# Designing a minibinder against ribosomal protein uL13

The target is bacterial large ribosomal subunit protein uL13.

Target sequence: MTKKIPIREYVIDAAGQALGRVATQAALRLRGKDQTDFAPHLAPTVTVKVINAGRIKVTPKKLQEKLYRHYTGHPGGLRETTMARLLEKKGWDEVIRKAVYGMLPANRLRAVMMTKLTITE

Starting binder sequence: DSEEELDRLFDAAEEAENSGSEEDLRELDEILDDYLDAVDDAKSERERSRIIDRYYDKLIDILRRN

Computed backbone of the complex, before any changes:
């Protein structure tokens, strides 16, 4: 009978973990499928905080070989950036957000779920 | 529906993480990193669904060993 929905706050310690596992853990919690949404028009009442993102386990090979592709919308506008360069320019915040985004279902709520994700190095 | 396929993948990954040995966790790390790379390169929802199924099978192999 109660209408009160508990707020779930998840903390993921990224130290020593591989990027894929951190992103999977975050995506699983952001989906909030075991939560009851109390407020209509809002995503589930879940927040996810990734801490120690700068200590994510990554190999030198992955840093140099993983490519992130960005299309600028102009002729010849495909850009490719290595993980190492993206980390240098945008930090772990961007790298983790890209990974989590790719792991969330492609539905209308994905953008809202991403607003519930906080990343600290 | 790709959302249901994705749910199965992530549920299997969580189960493997909770019950796996240290060697299973290292394999889980490799599987999830490879999945992320593959899904980033997918050009259609059909290709994405095939990738989800392929990596789900790999996670199930871990669970069957435990």
């Amino acid at each position: 009978m109660t209408k009160k929905i508990p707020i779930r706050e998840y903390v993921i310690d990224a130290a020593g973990q591989a990027l894929g596992r951190v992103a999977t853990q975050a995506a699983l919690r952001l989906r909030g499928k075991d939560q009851t949404d109390f407020a209509p028009h809002l995503a589930p009442t879940v927040t996810v905080k990734v801490i120690n993102a700068g200590r994510i386990k990554v190999t030198p090979k992955k840093l140099q070989e993983k490519l992130y592709r960005h299309y600028t919308g102009h002729p010849g506008g495909l850009r490719e950036t290595t993980m190492a360069r993206l980390l240098e320019k945008k930090g772990w915040d961007e790298v983790i957000r890209k990974a989590v985004y790719g792991m969330l279902p492609a539905n209308r709520l994905r953008a809202v779920m991403m607003t519930k994700l906080t990343i600290t190095e | 529906d790709s959302e249901e396929e994705l749910d199965r993948l992530f549920d299997a990954a969580e189960e493997a993480e909770n019950s796996g040995s240290e060697e299973d966790l290292r394999e889980l790390d490799e599987i999830l990193d490879d999945y992320l790379d593959a899904v980033d390169d997918a050009k259609s929802e059909r290709e994405r669904s095939r990738i989800i199924d392929r990596y789900y099978d790999k996670l199930i192999d871990i669970l069957r060993r435990n």

All structures and effects described here come from computational predictions of the binding interface, not from measurements.

## The start of helix 1 and the face of helix 2

The first candidate changes the binder's glutamate 3 to glutamine, and it is the better predicted binder of the two. Glu3 only rests against the target's Pro105. Gln3 keeps that contact and adds a hydrogen bond to the target's Arg31, which may explain the gain, while the binder's Leu28 and Asp29 now pack against target Arg21. This design becomes the parent, the basis for further substitutions.

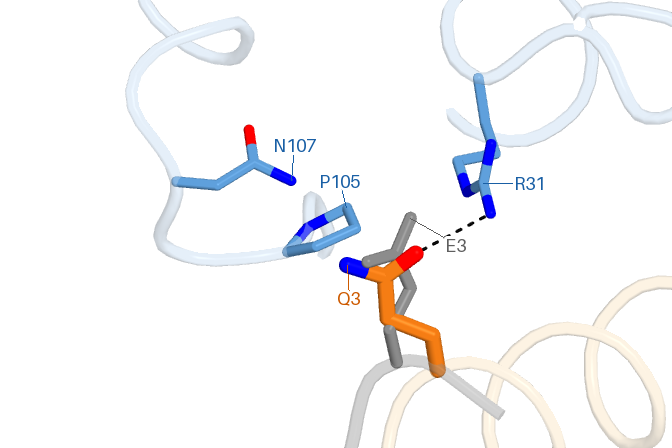
Glutamate 3 to glutamine near target Arg31 and Pro105, with the old side chain gray, the new one orange and target residues blue. Here and below, any dashes link polar atoms that lie close in one sampled model; the text goes by what most predictions agree on, which may be fewer bonds.

With aspartate 29 to serine and aspartate 33 to threonine, predicted affinity falls far below the parent's. No reliable pose emerges. In the parent, Asp29 forms salt bridges with the target's Arg21 and Lys57, and Asp33 hydrogen-bonds to the backbone of target Gly20. Removing both charges plausibly unmoors helix 2, though their effects can't be separated.

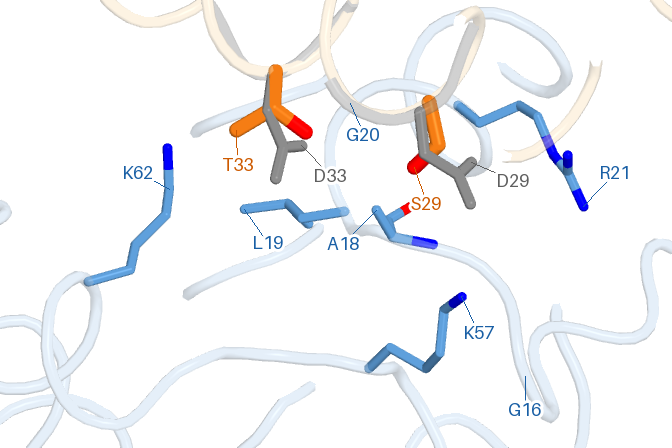
Aspartate 29 to serine and aspartate 33 to threonine, laid onto the parent's pose near target Gly20, Arg21 and Lys57.

Next come glutamine 3 to arginine, leucine 32 to arginine, tyrosine 35 to aspartate and leucine 36 to alanine. The parent has a large advantage in predicted binding, and again the candidate cannot be placed confidently. The parent's Leu32 covers target Gly20, Arg21 and Thr24, its Tyr35 meets Met103, and its Leu36 reaches Leu19, Ala99 and Met103. Stripping this nonpolar face while bringing arginines toward a basic target is a likely cause.

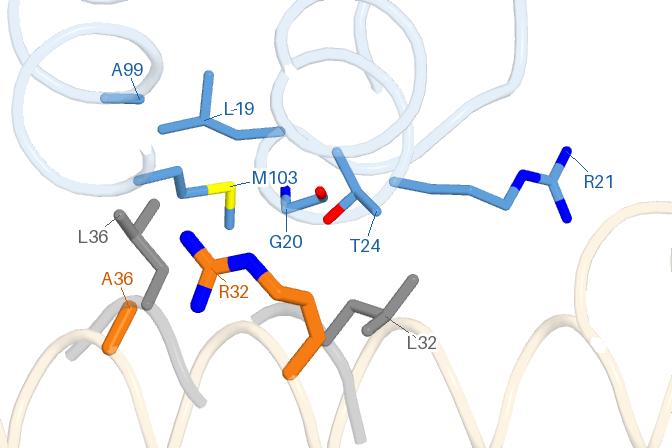
Leucine 32 to arginine and leucine 36 to alanine, laid onto the parent's pose near target Leu19, Arg21 and Met103.

## Around the target's Gly20, Arg21 and Leu28

Between the parent and a candidate with phenylalanine 10 to methionine and leucine 28 to isoleucine, the parent is the better predicted binder. Met10 touches the same target residues as Phe10: Thr24, Ala27, Leu28 and Met103. The binder's Ile28, however, loses its predecessor's contact with target Arg21, and Asp33 lets go of the target's Gly20 backbone. Those losses may outweigh the packing that binder Leu6 gains.

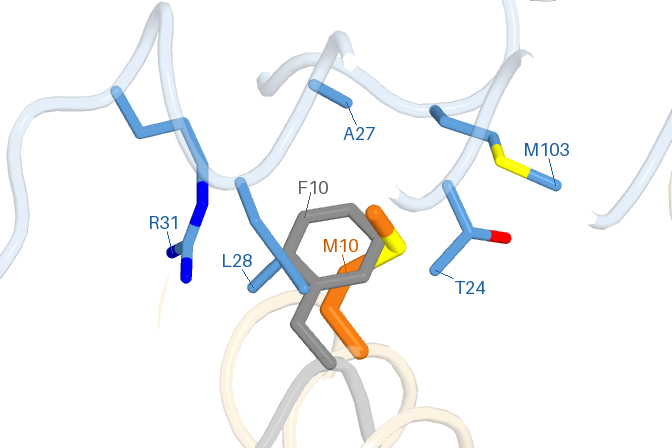
Phenylalanine 10 to methionine beside target Thr24, Ala27, Leu28 and Met103.

Changing aspartate 33 to glutamine alone makes predicted affinity much lower. Gln33 leans on the target's Lys62 instead of hydrogen-bonding to the Gly20 backbone. The binder's Asp29 also loses its salt bridge to target Lys57, and Leu36 loses target Leu19. A short, acidic side chain here apparently helps seat its neighbors too.

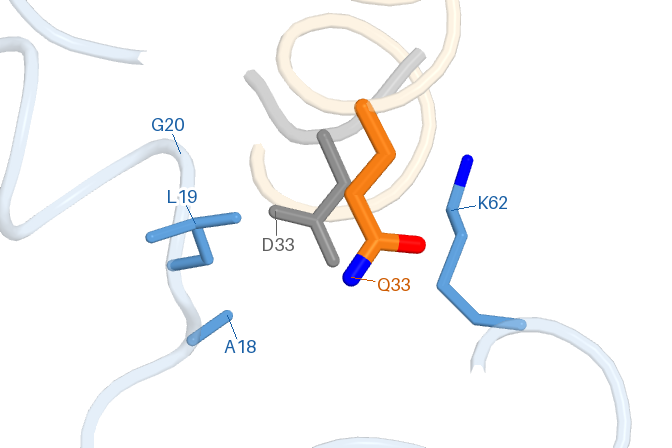
Aspartate 33 to glutamine near target Gly20 and Lys62.

With glutamate 14 to glycine, the predicted edge goes to the parent. Glu14 lies against the target's Leu28 and forms a salt bridge with its Arg29, and glycine does neither. Glycine also tends to destabilize helices, which could add to the cost.

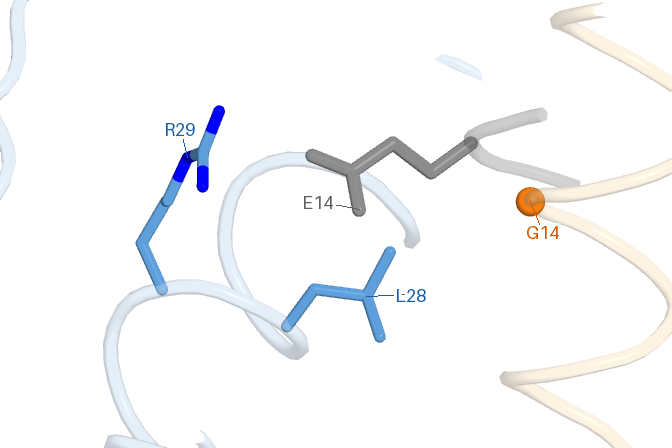
Glutamate 14 to glycine opposite target Leu28 and Arg29.

Another candidate combines aspartate 7 to glutamate, phenylalanine 10 to leucine, leucine 32 to phenylalanine and aspartate 33 to glutamate. The parent is by far the better predicted binder. Glu7 trades the salt bridge with target Arg31 for a backbone hydrogen bond, Leu10 touches only target Leu28 and Arg31, and Phe32 keeps only Gly20. Glu33 retains its bond to Gly20 and gains a salt bridge to target Lys62. But the binder's Glu17, Leu28 and Asp29 each lose an interaction with target Arg21, which may matter more.

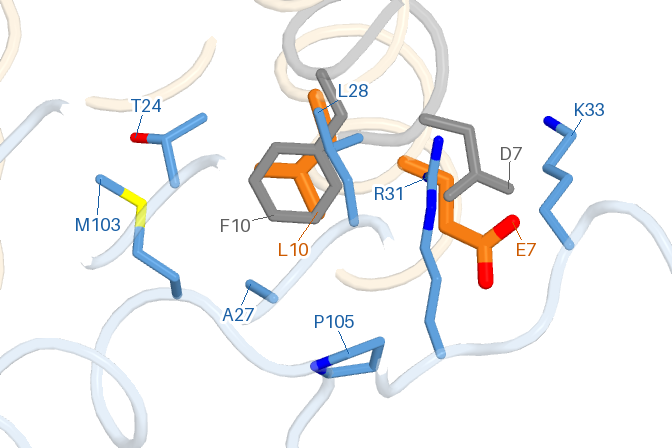
Phenylalanine 10 to leucine and aspartate 7 to glutamate near target Leu28 and Arg31.

For leucine 25 to phenylalanine, modelled affinity is lower than the parent's. Either side chain merely grazes the target's Arg21, so the ring adds no useful surface. The binder's Asp29 stops packing on that arginine, but otherwise the contacts explain little.

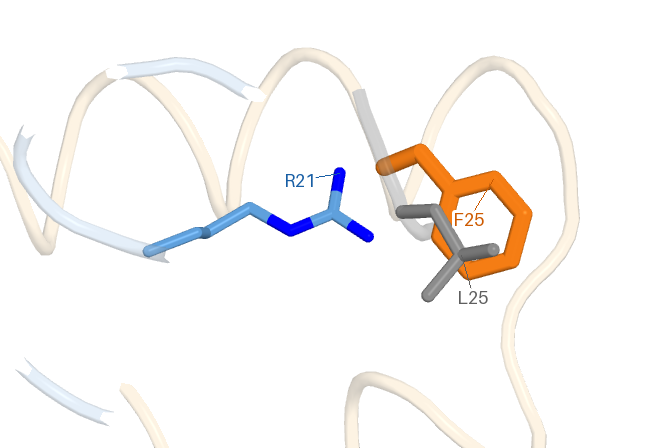
Leucine 25 to phenylalanine beside target Arg21.

Glutamate 17 to lysine hands the parent a large predicted advantage. Glu17 makes a salt bridge with the target's Arg21 and a hydrogen bond with its Gln25. Lys17 still touches both but bonds to neither, and binder Leu28 slips off Arg21. Putting a positive charge beside an arginine probably turns attraction into repulsion.

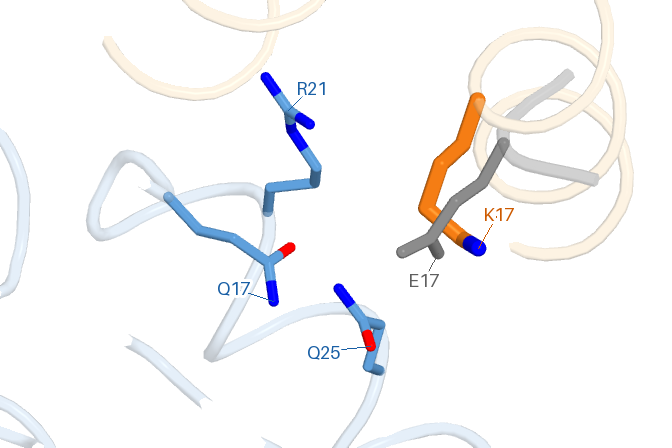
Glutamate 17 to lysine near target Arg21 and Gln25.

Now take glutamine 3 to phenylalanine, phenylalanine 10 to tryptophan, leucine 25 to serine and aspartate 33 to serine. Of the two designs, the parent is expected to bind much better. Phe3 packs against target Arg31, Pro105 and Asn107 but cannot keep the glutamine's hydrogen bond. Trp10 leaves target Ala27 and bonds to the Met103 backbone, Ser25 bonds to Arg21, and Ser33 switches from Gly20 to Lys62. The new bonds seem not to repay the losses, and the damage done earlier by replacing Asp33 alone makes that position a suspect.

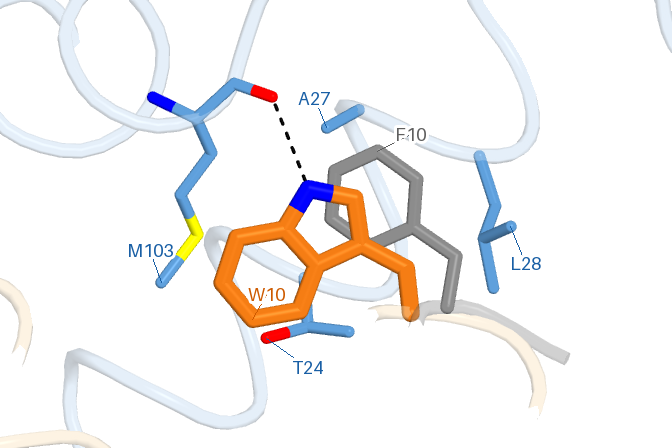
Phenylalanine 10 to tryptophan beside target Thr24, Leu28 and Met103.

Pairing glutamate 17 to phenylalanine with aspartate 33 to glutamine gives far lower predicted affinity. There is no trustworthy pose to inspect. The pair removes the acids that hold the target's Arg21, Gln25 and Gly20, and changing either position alone has already proved costly.

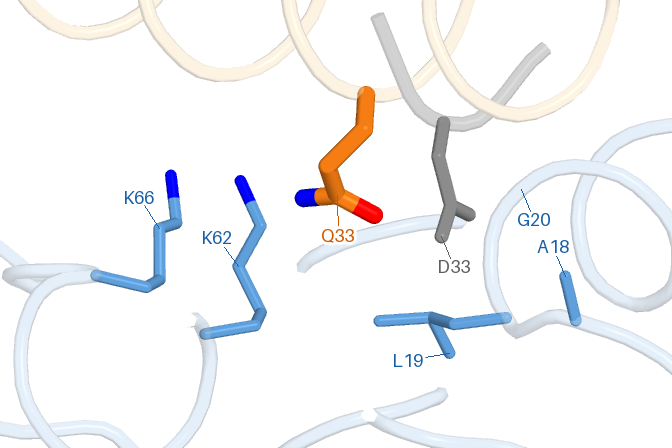
Aspartate 33 to glutamine near target Gly20, Lys62 and Lys66.

## The surface from Thr24 to Met103 and its charged rim

With tyrosine 35 to phenylalanine and alanine 38 to aspartate, the predicted advantage goes to the candidate. Phe35 packs on the target's Met103 as tyrosine did, and position 38 makes no lasting contact before or after. Helix 2 nonetheless gains hydrogen bonds, from Asp29 and Asp33 to the backbone of target Ala18 and Leu19, and its Leu36 reaches target Gly20. A less polar ring or extra negative charge could be responsible. Both substitutions pass into the new parent.

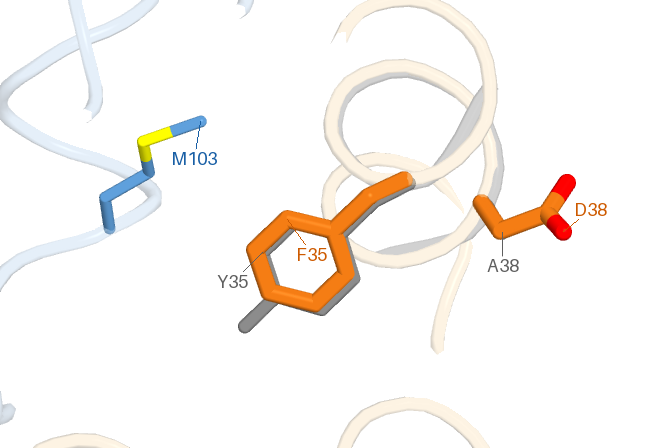
Tyrosine 35 to phenylalanine and alanine 38 to aspartate, with target Met103.

Set against a candidate with phenylalanine 10 to leucine and leucine 32 to alanine, this parent is the better predicted binder. Leu10 keeps the target's Thr24, Ala27 and Leu28 but no longer reaches Met103. Ala32 keeps target Gly20 and Arg21 but loses Thr24. In this setting, the smaller side chains seem to leave the interface underfilled.

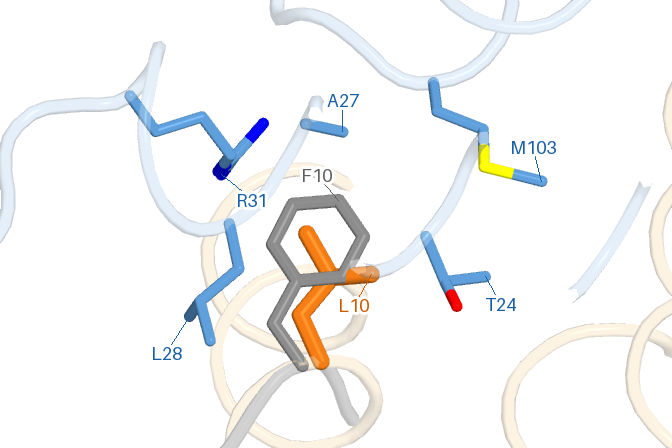
Phenylalanine 10 to leucine near target Thr24, Ala27, Leu28 and Met103.

For aspartate 7 to alanine with aspartate 40 to serine, computed affinity is similar to the parent's. Their salt bridges to the target's Arg31 and Lys66 vanish, as does the one between binder Asp11 and target Lys33, while Phe10 gains contact with Arg31. These outlying charge pairs may contribute little, perhaps because water competes for them. The parent stays.

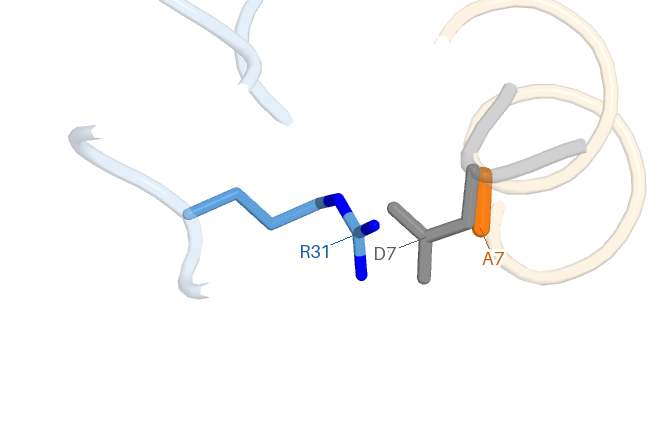
Aspartate 7 to alanine beside target Arg31.

The next candidate has phenylalanine 10 to leucine, aspartate 24 to alanine, leucine 32 to alanine and valine 39 to phenylalanine. On predicted binding, it comes out ahead and becomes the parent. Leu10 again loses target Met103, and Ala32 touches only Arg21. Position 24 stays off the target, and position 39 still just brushes target Gly102. Meanwhile, the binder's Gln3 and Leu6 gain contacts with target Arg31.

Since the substitutions at 10 and 32 fared worse by themselves, Ala24, Phe39 or both must make the difference. Their direct contacts don't explain it, so an effect on how the binder's helices sit is one possibility.

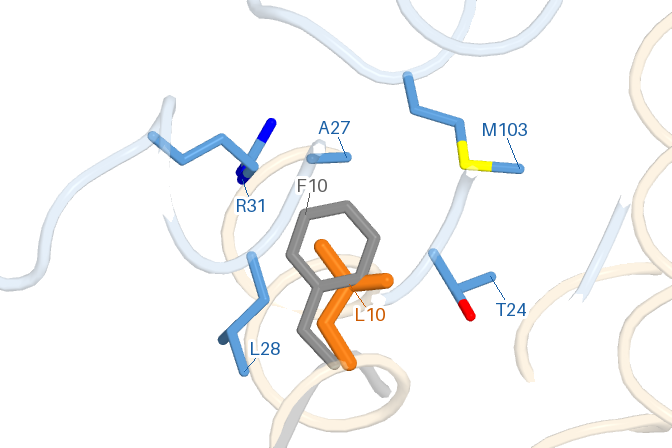
Phenylalanine 10 to leucine near target Thr24, Ala27, Leu28 and Arg31.

After leucine 28 to phenylalanine and aspartate 40 to histidine, the better predicted binder is the parent. Phe28 packs on target Arg21 as leucine did. His40 gives up the salt bridge to target Lys66 to pack against Ala99 and bond to its backbone. The binder's Asp33 also loses its salt bridge with target Lys62, and Leu36 loses target Met103, suggesting that the rings disturb the fit of helix 2.

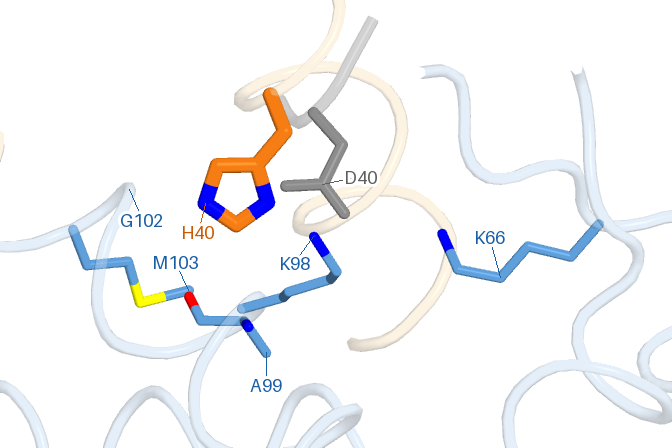
Aspartate 40 to histidine near target Lys66 and Ala99.

With glutamine 3 to leucine, aspartate 7 to methionine, glutamate 14 to glutamine and glutamate 17 to aspartate, predicted affinity is lower than the parent's. The binder shifts on the target. Leu3 moves from target Arg31 and Pro105 to Met103, and Met7 swaps its salt bridge for packing on Thr24, Ala27, Leu28 and Arg31. Gln14 leaves target Leu28 and Arg29 to bond with Arg21 and Gln25, the former partners of Glu17, while Asp17 makes no stable contact. The added nonpolar packing apparently doesn't make up for the original polar anchors.

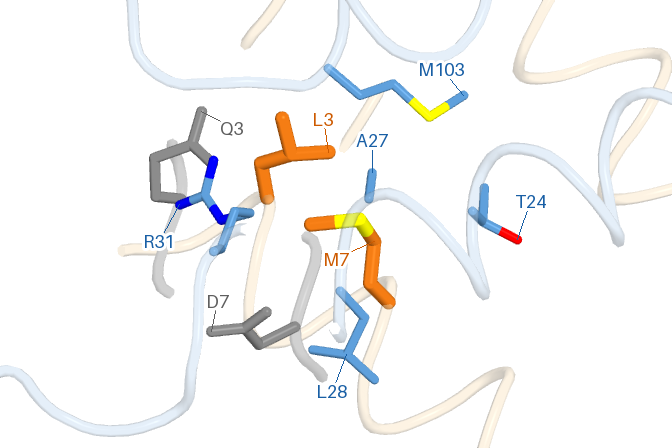
Aspartate 7 to methionine and glutamine 3 to leucine near target Leu28, Arg31 and Met103, with the old binder laid onto the new pose.

## What uL13 wants from a binder

The best design overall carries Gln3, Leu10, Ala24, Ala32, Phe35, Asp38 and Phe39. Its modelled interface is confident, and it is predicted to bind far better than the starting design.

Final sequence: DSQEELDRLLDAAEEAENSGSEEALRELDEIADDFLDDFDDAKSERERSRIIDRYYDKLIDILRRN

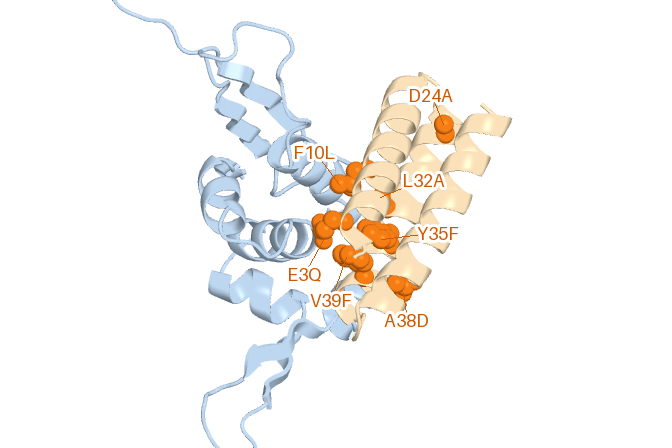
The final complex, with the target pale blue, the binder pale orange and side chains that differ from the start as orange spheres.

The predictions favor an acidic binder with a nonpolar center. The clearest anchors are Glu17 against target Arg21 and Gln25, Asp33 against the target's Gly20 backbone, and Glu14 against target Leu28 and Arg29. Asp29, which bridges target Arg21 and Lys57, probably belongs with them, although it is never changed alone. Glutamine is preferred to glutamate at position 3, near target Arg31. The acids at 7 and 40 look more dispensable.

In the center, the models favor nonpolar side chains: position 10 on target Thr24, Ala27 and Leu28, positions 28 and 32 on Arg21, and Phe35 and Leu36 on Met103. Their best size depends on context, since Leu10 and Ala32 come out ahead only alongside Ala24 and Phe39.

The predictions argue against positive charge facing the target's arginines, replacing the anchoring acids, and adding bulk at the binder's position 25. Judge a new contact by what it displaces, especially around the target's Gly20 and Arg21.